Student: Let's open on a tryptophan. It sits in a loop of the target between a glutamate and a proline, and a side chain that large and aromatic makes me wonder what a binder could do near it. The target is a NUDIX hydrolase from Streptomycetaceae, and what we have may be only one domain of it. The binder is a nanobody. Here are the two chains.
Target sequence: MTENETGNEPLPSVGDEVVDGLTRAVVTDVRGGVVWLRHRTGGGTEWPAEDPKRLRIRRTRTEMIAAGDL
Starting nanobody: QVQLVESGGGLVQAGGSLRLSCGASGTIFSKYDMGWYRQASGKQRELVASIFPDGDTDYADSVKGRFTISRDNAKNTVYLQMNSLKPEDTAVYYCKALDPEDHYGQSYWGQGTQVTVSS

In silico complex, binder last:
């Protein structure tokens, strides 16, 4: 799926909080261009992002740690 | 069964404002992630704004500062206030609801409401 901003945003990193449409998630793994996610709260199931370029970073890992959310 | 009904679309001149409403029925609305999407003719449907149960929000870059999403849990309604409208905002606007705790659940869409912004 083609994004509106080509080549300007790097993939999110492990520990980042991201949004994909209506879903808030935390990145659990990045491997081979696949970004794995879990829901922000609790021990939910992990799933691969349908289109990693669509993800929007809301808070970096550093910000998540500072807030006590990791 | 969840049903979503959008209203408030119409024709407006550039620089004008509209307020869209999305009424939900059939479930407890306050726990759903809610959002507005739009689809212009010949283009892919795109997210415009999201609002979460805790009141947190997220916006597409193209609408930041002009559009405001809000929810009224007592009325089971989500709103999209659209200010400083541009011709490029012309689209069918869809409301969407998603239960973040239901991995098996479907998202729910309204039927859409047309917004047309004339220059």
């Amino acid at each position: 799926m083609t994004e509106n901003e080509t080549g300007n945003e790097p993939l999110p990193s492990v520990g980042d909080e991201v949004v994909d449409g209506l879903t808030r998630a935390v990145v659990t793994d990045v491997r081979g261009g696949v970004v794995w996610l879990r829901h922000r709260t609790g021990g939910g199931t992990e799933w691969p992002a349908e289109d990693p370029k669509r993800l929007r970073i809301r808070r970096t890992r550093t910000e998540m740690i500072a807030a006590g959310d990791l | 069964q969840v049903q979503l009904v959008e209203s408030g679309g119409g024709l407006v001149q550039a620089g004008g404002s509209l307020r869209l409403s999305c009424g939900a029925s059939g479930t407890i609305f306050s726990k759903y992630d809610m959002g507005w999407y739009r689809q212009a003719s010949g283009k892919q449907r795109e997210l415009v704004a999201s609002i979460f149960p805790d009141g947190d929000t997220d916006y597409a870059d193209s609408v930041k500062g002009r559009f405001t999403i809000s929810r009224d849990n007592a009325k089971n309604t989500v709103y999209l206030q659209m200010n400083s409208l541009k011709p490029e905002d012309t689209a069918v606007y869809y409301c969407k609801a998603l239960d973040p705790e239901d991995h098996y659940g479907q998202s729910y869409w309204g039927q859409g409401t047309q917004v047309t912004v004339s220059s």

Tutor: Both are numbered sequentially along the chain shown, so the nanobody's numbers aren't a standard antibody scheme. Every structure and every binding effect we discuss is a model's prediction, not a laboratory result. For the starting nanobody, the model doesn't settle on a dependable placement against the target, so at first there are no contacts to reason from.

Student: Then the first trial is H103Y with Q106K, both in the binder's CDR3. One brings a larger aromatic ring, the other a positive charge. What happens?

Tutor: Predicted binding stays about the same, so neither replacement is carried forward. The placement is unreliable before and after, and the contacts can't say why nothing moves.

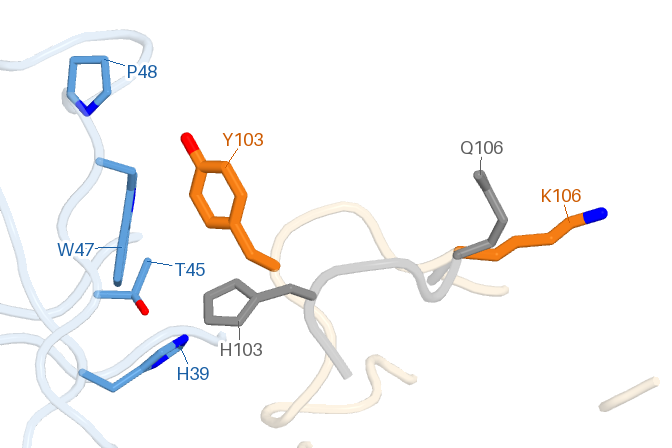
Close-up of H103Y and Q106K, with the old side chains in gray, the new ones in orange, and the target's H39, T45, W47 and P48 in blue. Dashes in these pictures mark polar contacts in a single prediction; some don't hold up in repeat predictions, and the text doesn't count them.

Student: The second trial makes three replacements: D33R in CDR1, and S50Y and D56L in CDR2. Two acids go, and one of them becomes a base.

Tutor: The trio is predicted to impair binding, and the starting design remains the current lead. There is still no trustworthy pose. A cautious inference is charge: this target carries many arginines, and the trio strips negative charge from the binder.

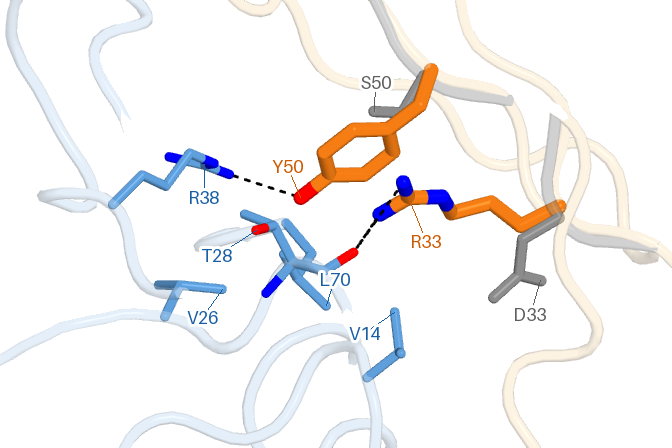
Close-up of D33R and S50Y, with the old binder laid onto the new pose and the target's V14, V26, T28, R38 and L70 drawn.

Student: The third trial is gentler, and all in CDR2: F52L, D56E and Y59F. The acid stays an acid, and Y59 loses only its hydroxyl.

Tutor: Even so, the set is computed to be unfavorable, and the lead doesn't change. With no reliable contacts on either side, the model offers no explanation, and the three effects can't be separated.

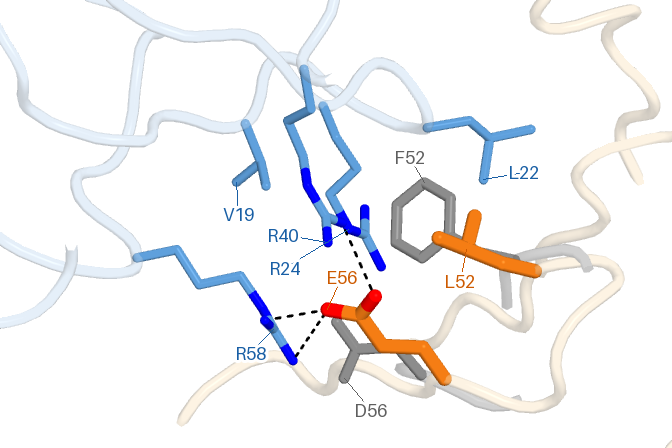
Close-up of F52L and D56E, with the target's V19, L22, R24, R40 and R58 drawn.

Student: The fourth trial pairs P53N in CDR2 with E101Y in CDR3.

Tutor: This pair is predicted to improve binding. Both replacements are kept, and they define the new current lead. The model now shows contacts: the binder's Y101 hydrogen-bonds to the target's T41, while N53 only grazes the target's R24. The tyrosine's polar hydroxyl plausibly suits the threonine, but the two replacements arrive together, so the credit is shared.

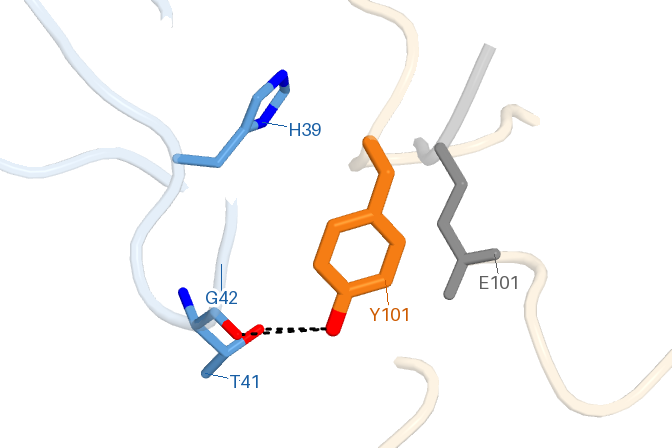
Close-up of E101Y, with the target's H39, T41 and G42 drawn.

Student: In the fifth trial, D102V and H103A shrink or neutralize two neighbors in CDR3.

Tutor: The pair is expected to hurt binding, so the current lead stands. Before, the binder's H103 rests against the target's W47, and D102 lightly meets H39. Afterward, A103 lies against H39 and V102 just reaches T41. The binder's D33 gains a salt bridge with the target's R24, but D54 loses one with R40, D56 loses one with R24, and T57 gives up a backbone hydrogen bond to R58. The likely reading is that the losses outweigh the gains.

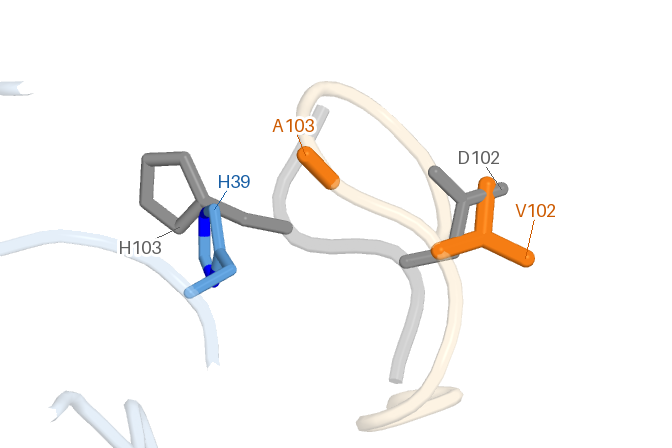
Close-up of D102V and H103A, with the old binder laid onto the new pose and the target's H39 drawn.

Student: The sixth trial takes away three acids, one in each CDR: D33Y, D56T and D102R.

Tutor: The modelled interaction gets weaker, and none of the three is adopted. In the lead, the binder's D56 forms salt bridges with the target's R24 and R58, D33 sits against L22, and D102 has a slight contact with H39. With the replacements, the model no longer places these residues dependably. Losing negative charge beside arginines is a reasonable suspect, though it can't be pinned on one position.

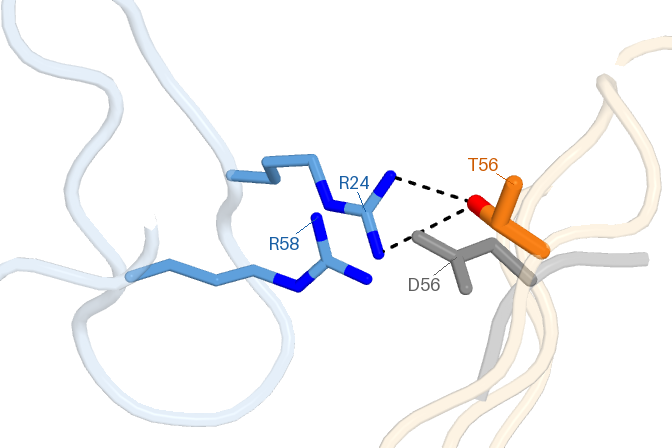
Close-up of D56T, with the target's R24 and R58 drawn.

Student: The seventh trial is G35M in CDR1 with P100N in CDR3. A glycine gains a long side chain, and a proline becomes a polar asparagine.

Tutor: The pair is predicted to destabilize the complex by a large margin, and the lead is unchanged. The binder's G35 had a faint contact with the target's L22, and P100 gave a backbone hydrogen bond to H39. Neither survives in a dependable pose. Glycine has no side chain, so methionine's added bulk may be part of the problem.

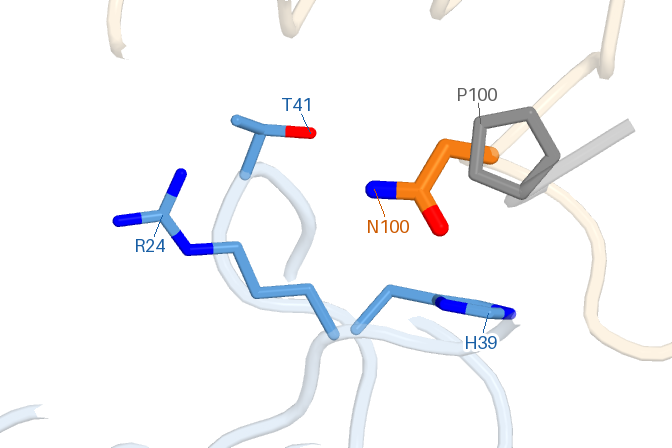
Close-up of P100N, with the target's R24, H39 and T41 drawn.

Student: The eighth trial visits the same two positions with smaller residues: G35T and P100A.

Tutor: Again binding is predicted to be far worse, and again the lead stays. The same light contact with the target's L22 and the same backbone bond to H39 drop out of any reliable placement. Alanine is smaller than proline, so bulk at position 100 isn't a convincing cause here. Threonine still adds bulk at 35, but the pair remains unseparated.

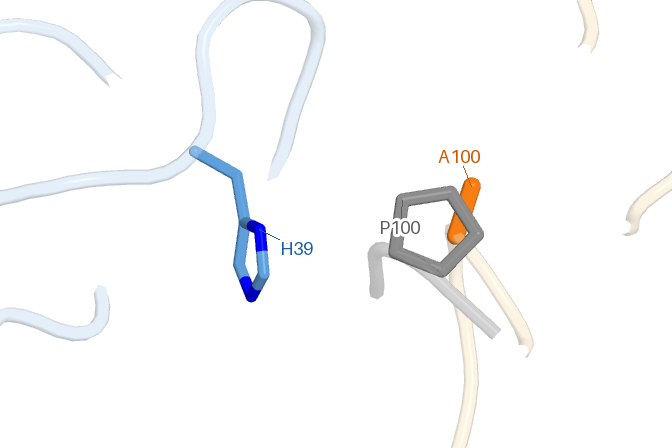
Close-up of P100A, with the variant laid onto the earlier design's pose and the target's H39 drawn.

Student: The ninth trial stays in CDR3: D102Y puts in an aromatic ring, and Y104P takes one out.

Tutor: Together they are computed to be favorable, and both join the current lead. The binder's Y102 now makes a backbone hydrogen bond to the target's H39, where D102 had only a slight touch. P104 has no steady contact, while Y104 had just a weak one with W47. Elsewhere, Y101 settles against G43. The extra hold on H39 and G43 may explain the gain, but not which replacement earns it.

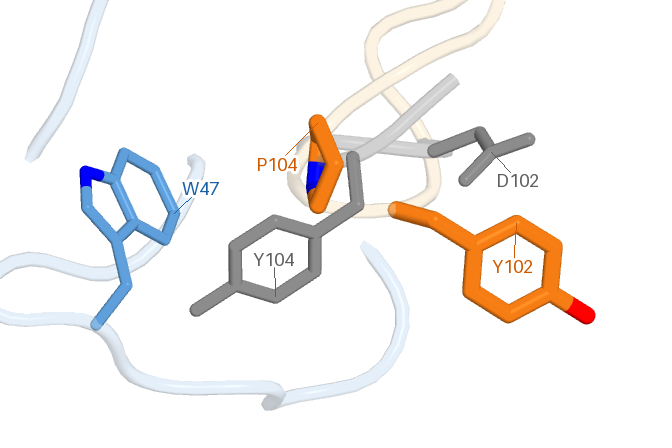
Close-up of D102Y and Y104P, with the target's W47 drawn.

Student: For the tenth trial, D56V removes a charge in CDR2, and D58E keeps one on a longer side chain.

Tutor: Predicted binding drops sharply, so neither is carried forward. The binder's D56 had salt bridges with the target's R24 and R58, and V56 merely leans on R58. E58 keeps the salt bridge with R58 but not the one with R56. The backbone bond from T57 to R58 also goes, though N53 gains a hydrogen bond to R40. Uncharged valine can't replace the lost salt bridges, a probable part of the cost.

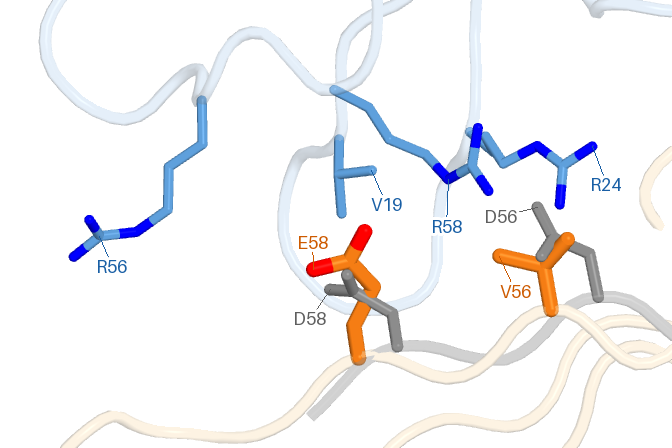
Close-up of D56V and D58E, with the target's V19, R24, R56 and R58 drawn.

Student: The eleventh trial keeps D56 and combines D58E with H103A.

Tutor: This is also expected to hurt binding badly, and the lead holds. Yet the binder's E58 preserves both salt bridges, with the target's R56 and R58, and A103 still meets W47. What disappears is D33's contact with L22 and T57's backbone bond to R58. Those losses look modest beside the size of the drop, so the contacts explain it only in part.

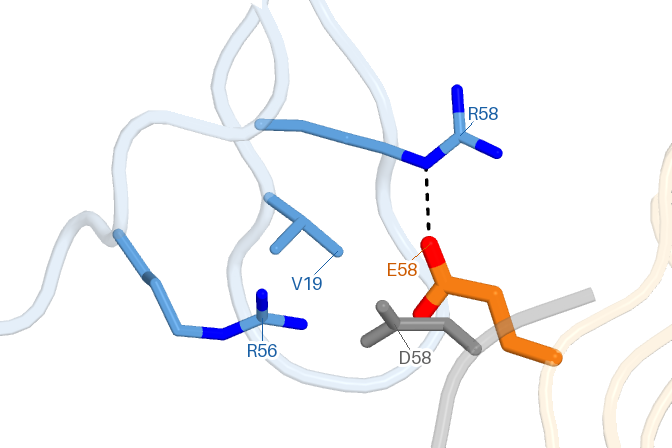
Close-up of D58E, with the target's V19, R56 and R58 drawn.

Student: The twelfth trial swaps two polar CDR2 residues for greasy, branched ones: S50V and T57I.

Tutor: The pair is predicted to impair binding severely, and it is not kept. In the lead, the binder's S50 lightly meets the target's L22, and T57 offers a backbone hydrogen bond to R58. The model finds no dependable position for the new side chains. Lost polarity or added bulk could be to blame, and the contacts don't decide.

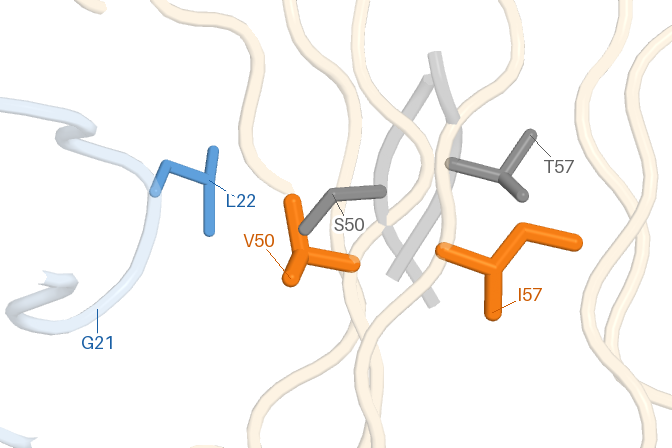
Close-up of S50V and T57I, with the target's G21 and L22 drawn.

Student: The thirteenth trial has D58E and H103A together, plus D33N in CDR1.

Tutor: Now the modelled interaction gets stronger, and all three replacements enter the current lead. The binder's N33 hydrogen-bonds to the backbone of the target's L22, where D33 had only a packing contact. E58 keeps its salt bridges with R56 and R58, and A103 touches T45 as well as W47. Y37 gains L22 and P104 gains W47, while T57's bond to R58 and Y101's contact with G43 are lost. The eleventh trial had the other two replacements on the same lead, so D33N makes the difference in this setting. Its neutral amide appears to suit L22's backbone.

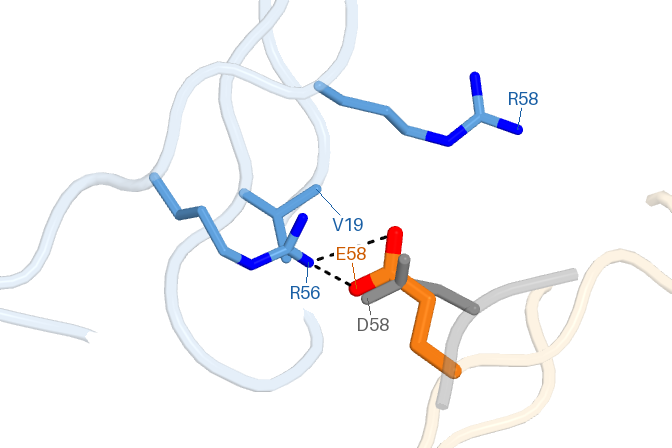
Close-up of D58E, with the target's V19, R56 and R58 drawn.

Student: The fourteenth trial spans all three CDRs: G35T, D54Y and P100L.

Tutor: It is predicted to destabilize the complex greatly, so the lead stays put. The binder's D54 had salt bridges with the target's R24 and R40, and P100 held H39 through a backbone hydrogen bond and direct packing. None of this is reliably modelled afterward. Tyrosine lacks the negative charge those arginines met, which may account for some of the loss.

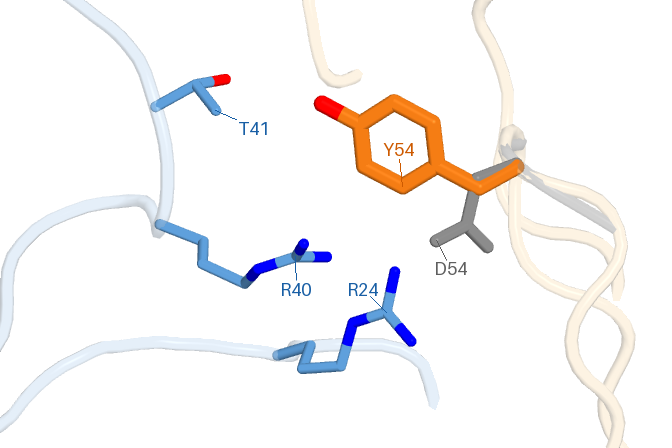
Close-up of D54Y, with the variant laid onto the earlier design's pose and the target's R24, R40 and T41 drawn.

Student: The fifteenth trial looks conservative. N33Q lengthens the side chain by one carbon, and F52L trades a ring for a smaller greasy group.

Tutor: The computed effect is strongly unfavorable, and both are left out. The binder's Q33 only brushes the target's L22, without N33's hydrogen bond to its backbone. L52 keeps R24 but loses F52's contact with L22. A new backbone bond from P104 to H39 doesn't make up for it. The inference is that the shorter amide and the aromatic ring both fit better, though their shares are unknown.

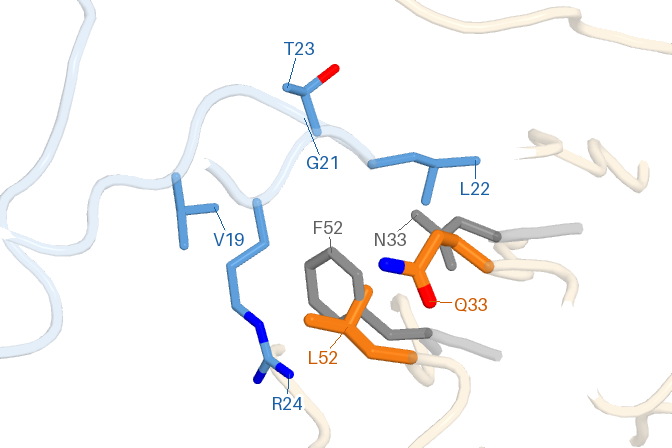
Close-up of N33Q and F52L, with the target's V19, G21, L22, T23 and R24 drawn.

Student: The sixteenth trial enlarges the ring with F52W and neutralizes an acid with D56V, both in CDR2.

Tutor: The pair is predicted to improve binding, and both go into the current lead. The binder's W52 lies against the target's V19 and R24 and hydrogen-bonds to L22's backbone. V56 only skims R24 and R58, where D56 had salt bridges, and D54 loses its bridge with R40. In return, N53 hydrogen-bonds to T41's side chain and backbone, and P100 reaches G42. Tryptophan's large ring, with a polar NH that phenylalanine lacks, plausibly outweighs the lost charge.

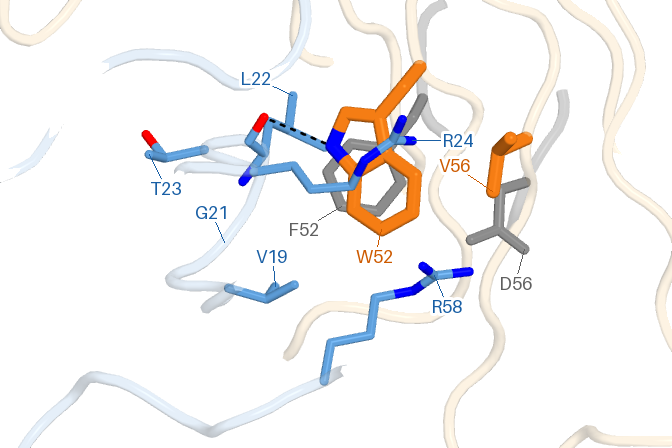
Close-up of F52W and D56V, with the target's V19, G21, L22, T23, R24 and R58 drawn.

Student: The seventeenth trial changes CDR3 at three places: K96V, P100S and P104Y, the last restoring the original tyrosine.

Tutor: Binding is predicted to be much worse, and the lead is unchanged. The binder's K96 had rested on the target's L22. P100 had backbone hydrogen bonds with H39 and G43 and packed against H39 and G42, and P104 had a backbone bond to H39 and contact with W47. The model places none of the replacements dependably. Three changes at once leave the cause unresolved.

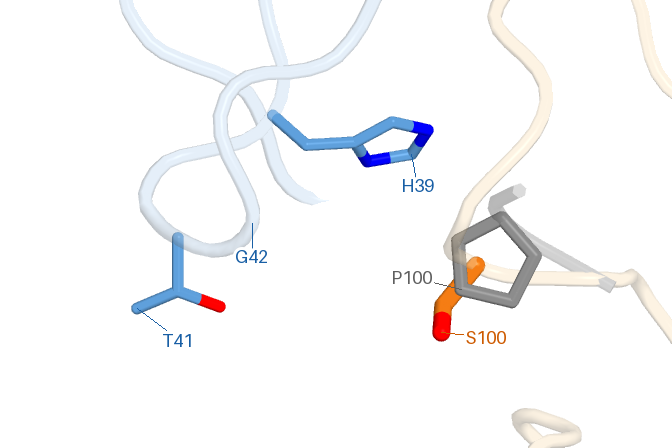
Close-up of P100S, with the target's H39, T41 and G42 drawn.

Student: So which design finishes as the overall best?

Tutor: The one from the sixteenth trial. It is predicted to bind far better than the start, and its modelled interface is confident.
Final nanobody: QVQLVESGGGLVQAGGSLRLSCGASGTIFSKYNMGWYRQASGKQRELVASIWNDGVTEYADSVKGRFTISRDNAKNTVYLQMNSLKPEDTAVYYCKALDPYYAPGQSYWGQGTQVTVSS

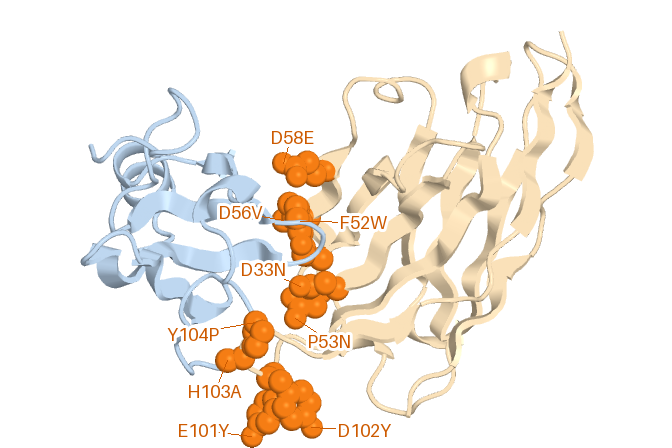
The whole final complex, with the target in pale blue, the binder in pale orange, and the side chains that differ from the start as orange spheres.

Student: What does this target want from a binder, then?

Tutor: The predictions favor three things. First, a short neutral amide and a large aromatic ring around the target's L22. At binder position 33, asparagine does well, while arginine, tyrosine and glutamine all appear in weaker designs. At 52, tryptophan appears in the best design and leucine in two poorer ones, always with other changes.

Second, acids facing the target's arginines. In the final model, D54 pairs with R24 and E58 with R58, so a negative charge at both is a sensible choice. Position 56 is less strict: valine accompanies both a large loss and a gain, so its effect seems to depend on its surroundings.

Third, a CDR3 that runs along H39, G42, G43 and W47. Proline at 100 is best left alone, since asparagine, alanine, leucine and serine all come with large predicted losses, though never as single changes. Y102 and P104 belong to the favored set, and a small alanine at 103 is acceptable beside W47 when N33 is present. N53, which reaches T41, is worth keeping too.

As for what to avoid, the predictions advise against adding side chains at G35, or greasy ones at S50 and T57. Those warnings come from combined replacements, so each deserves a trial of its own.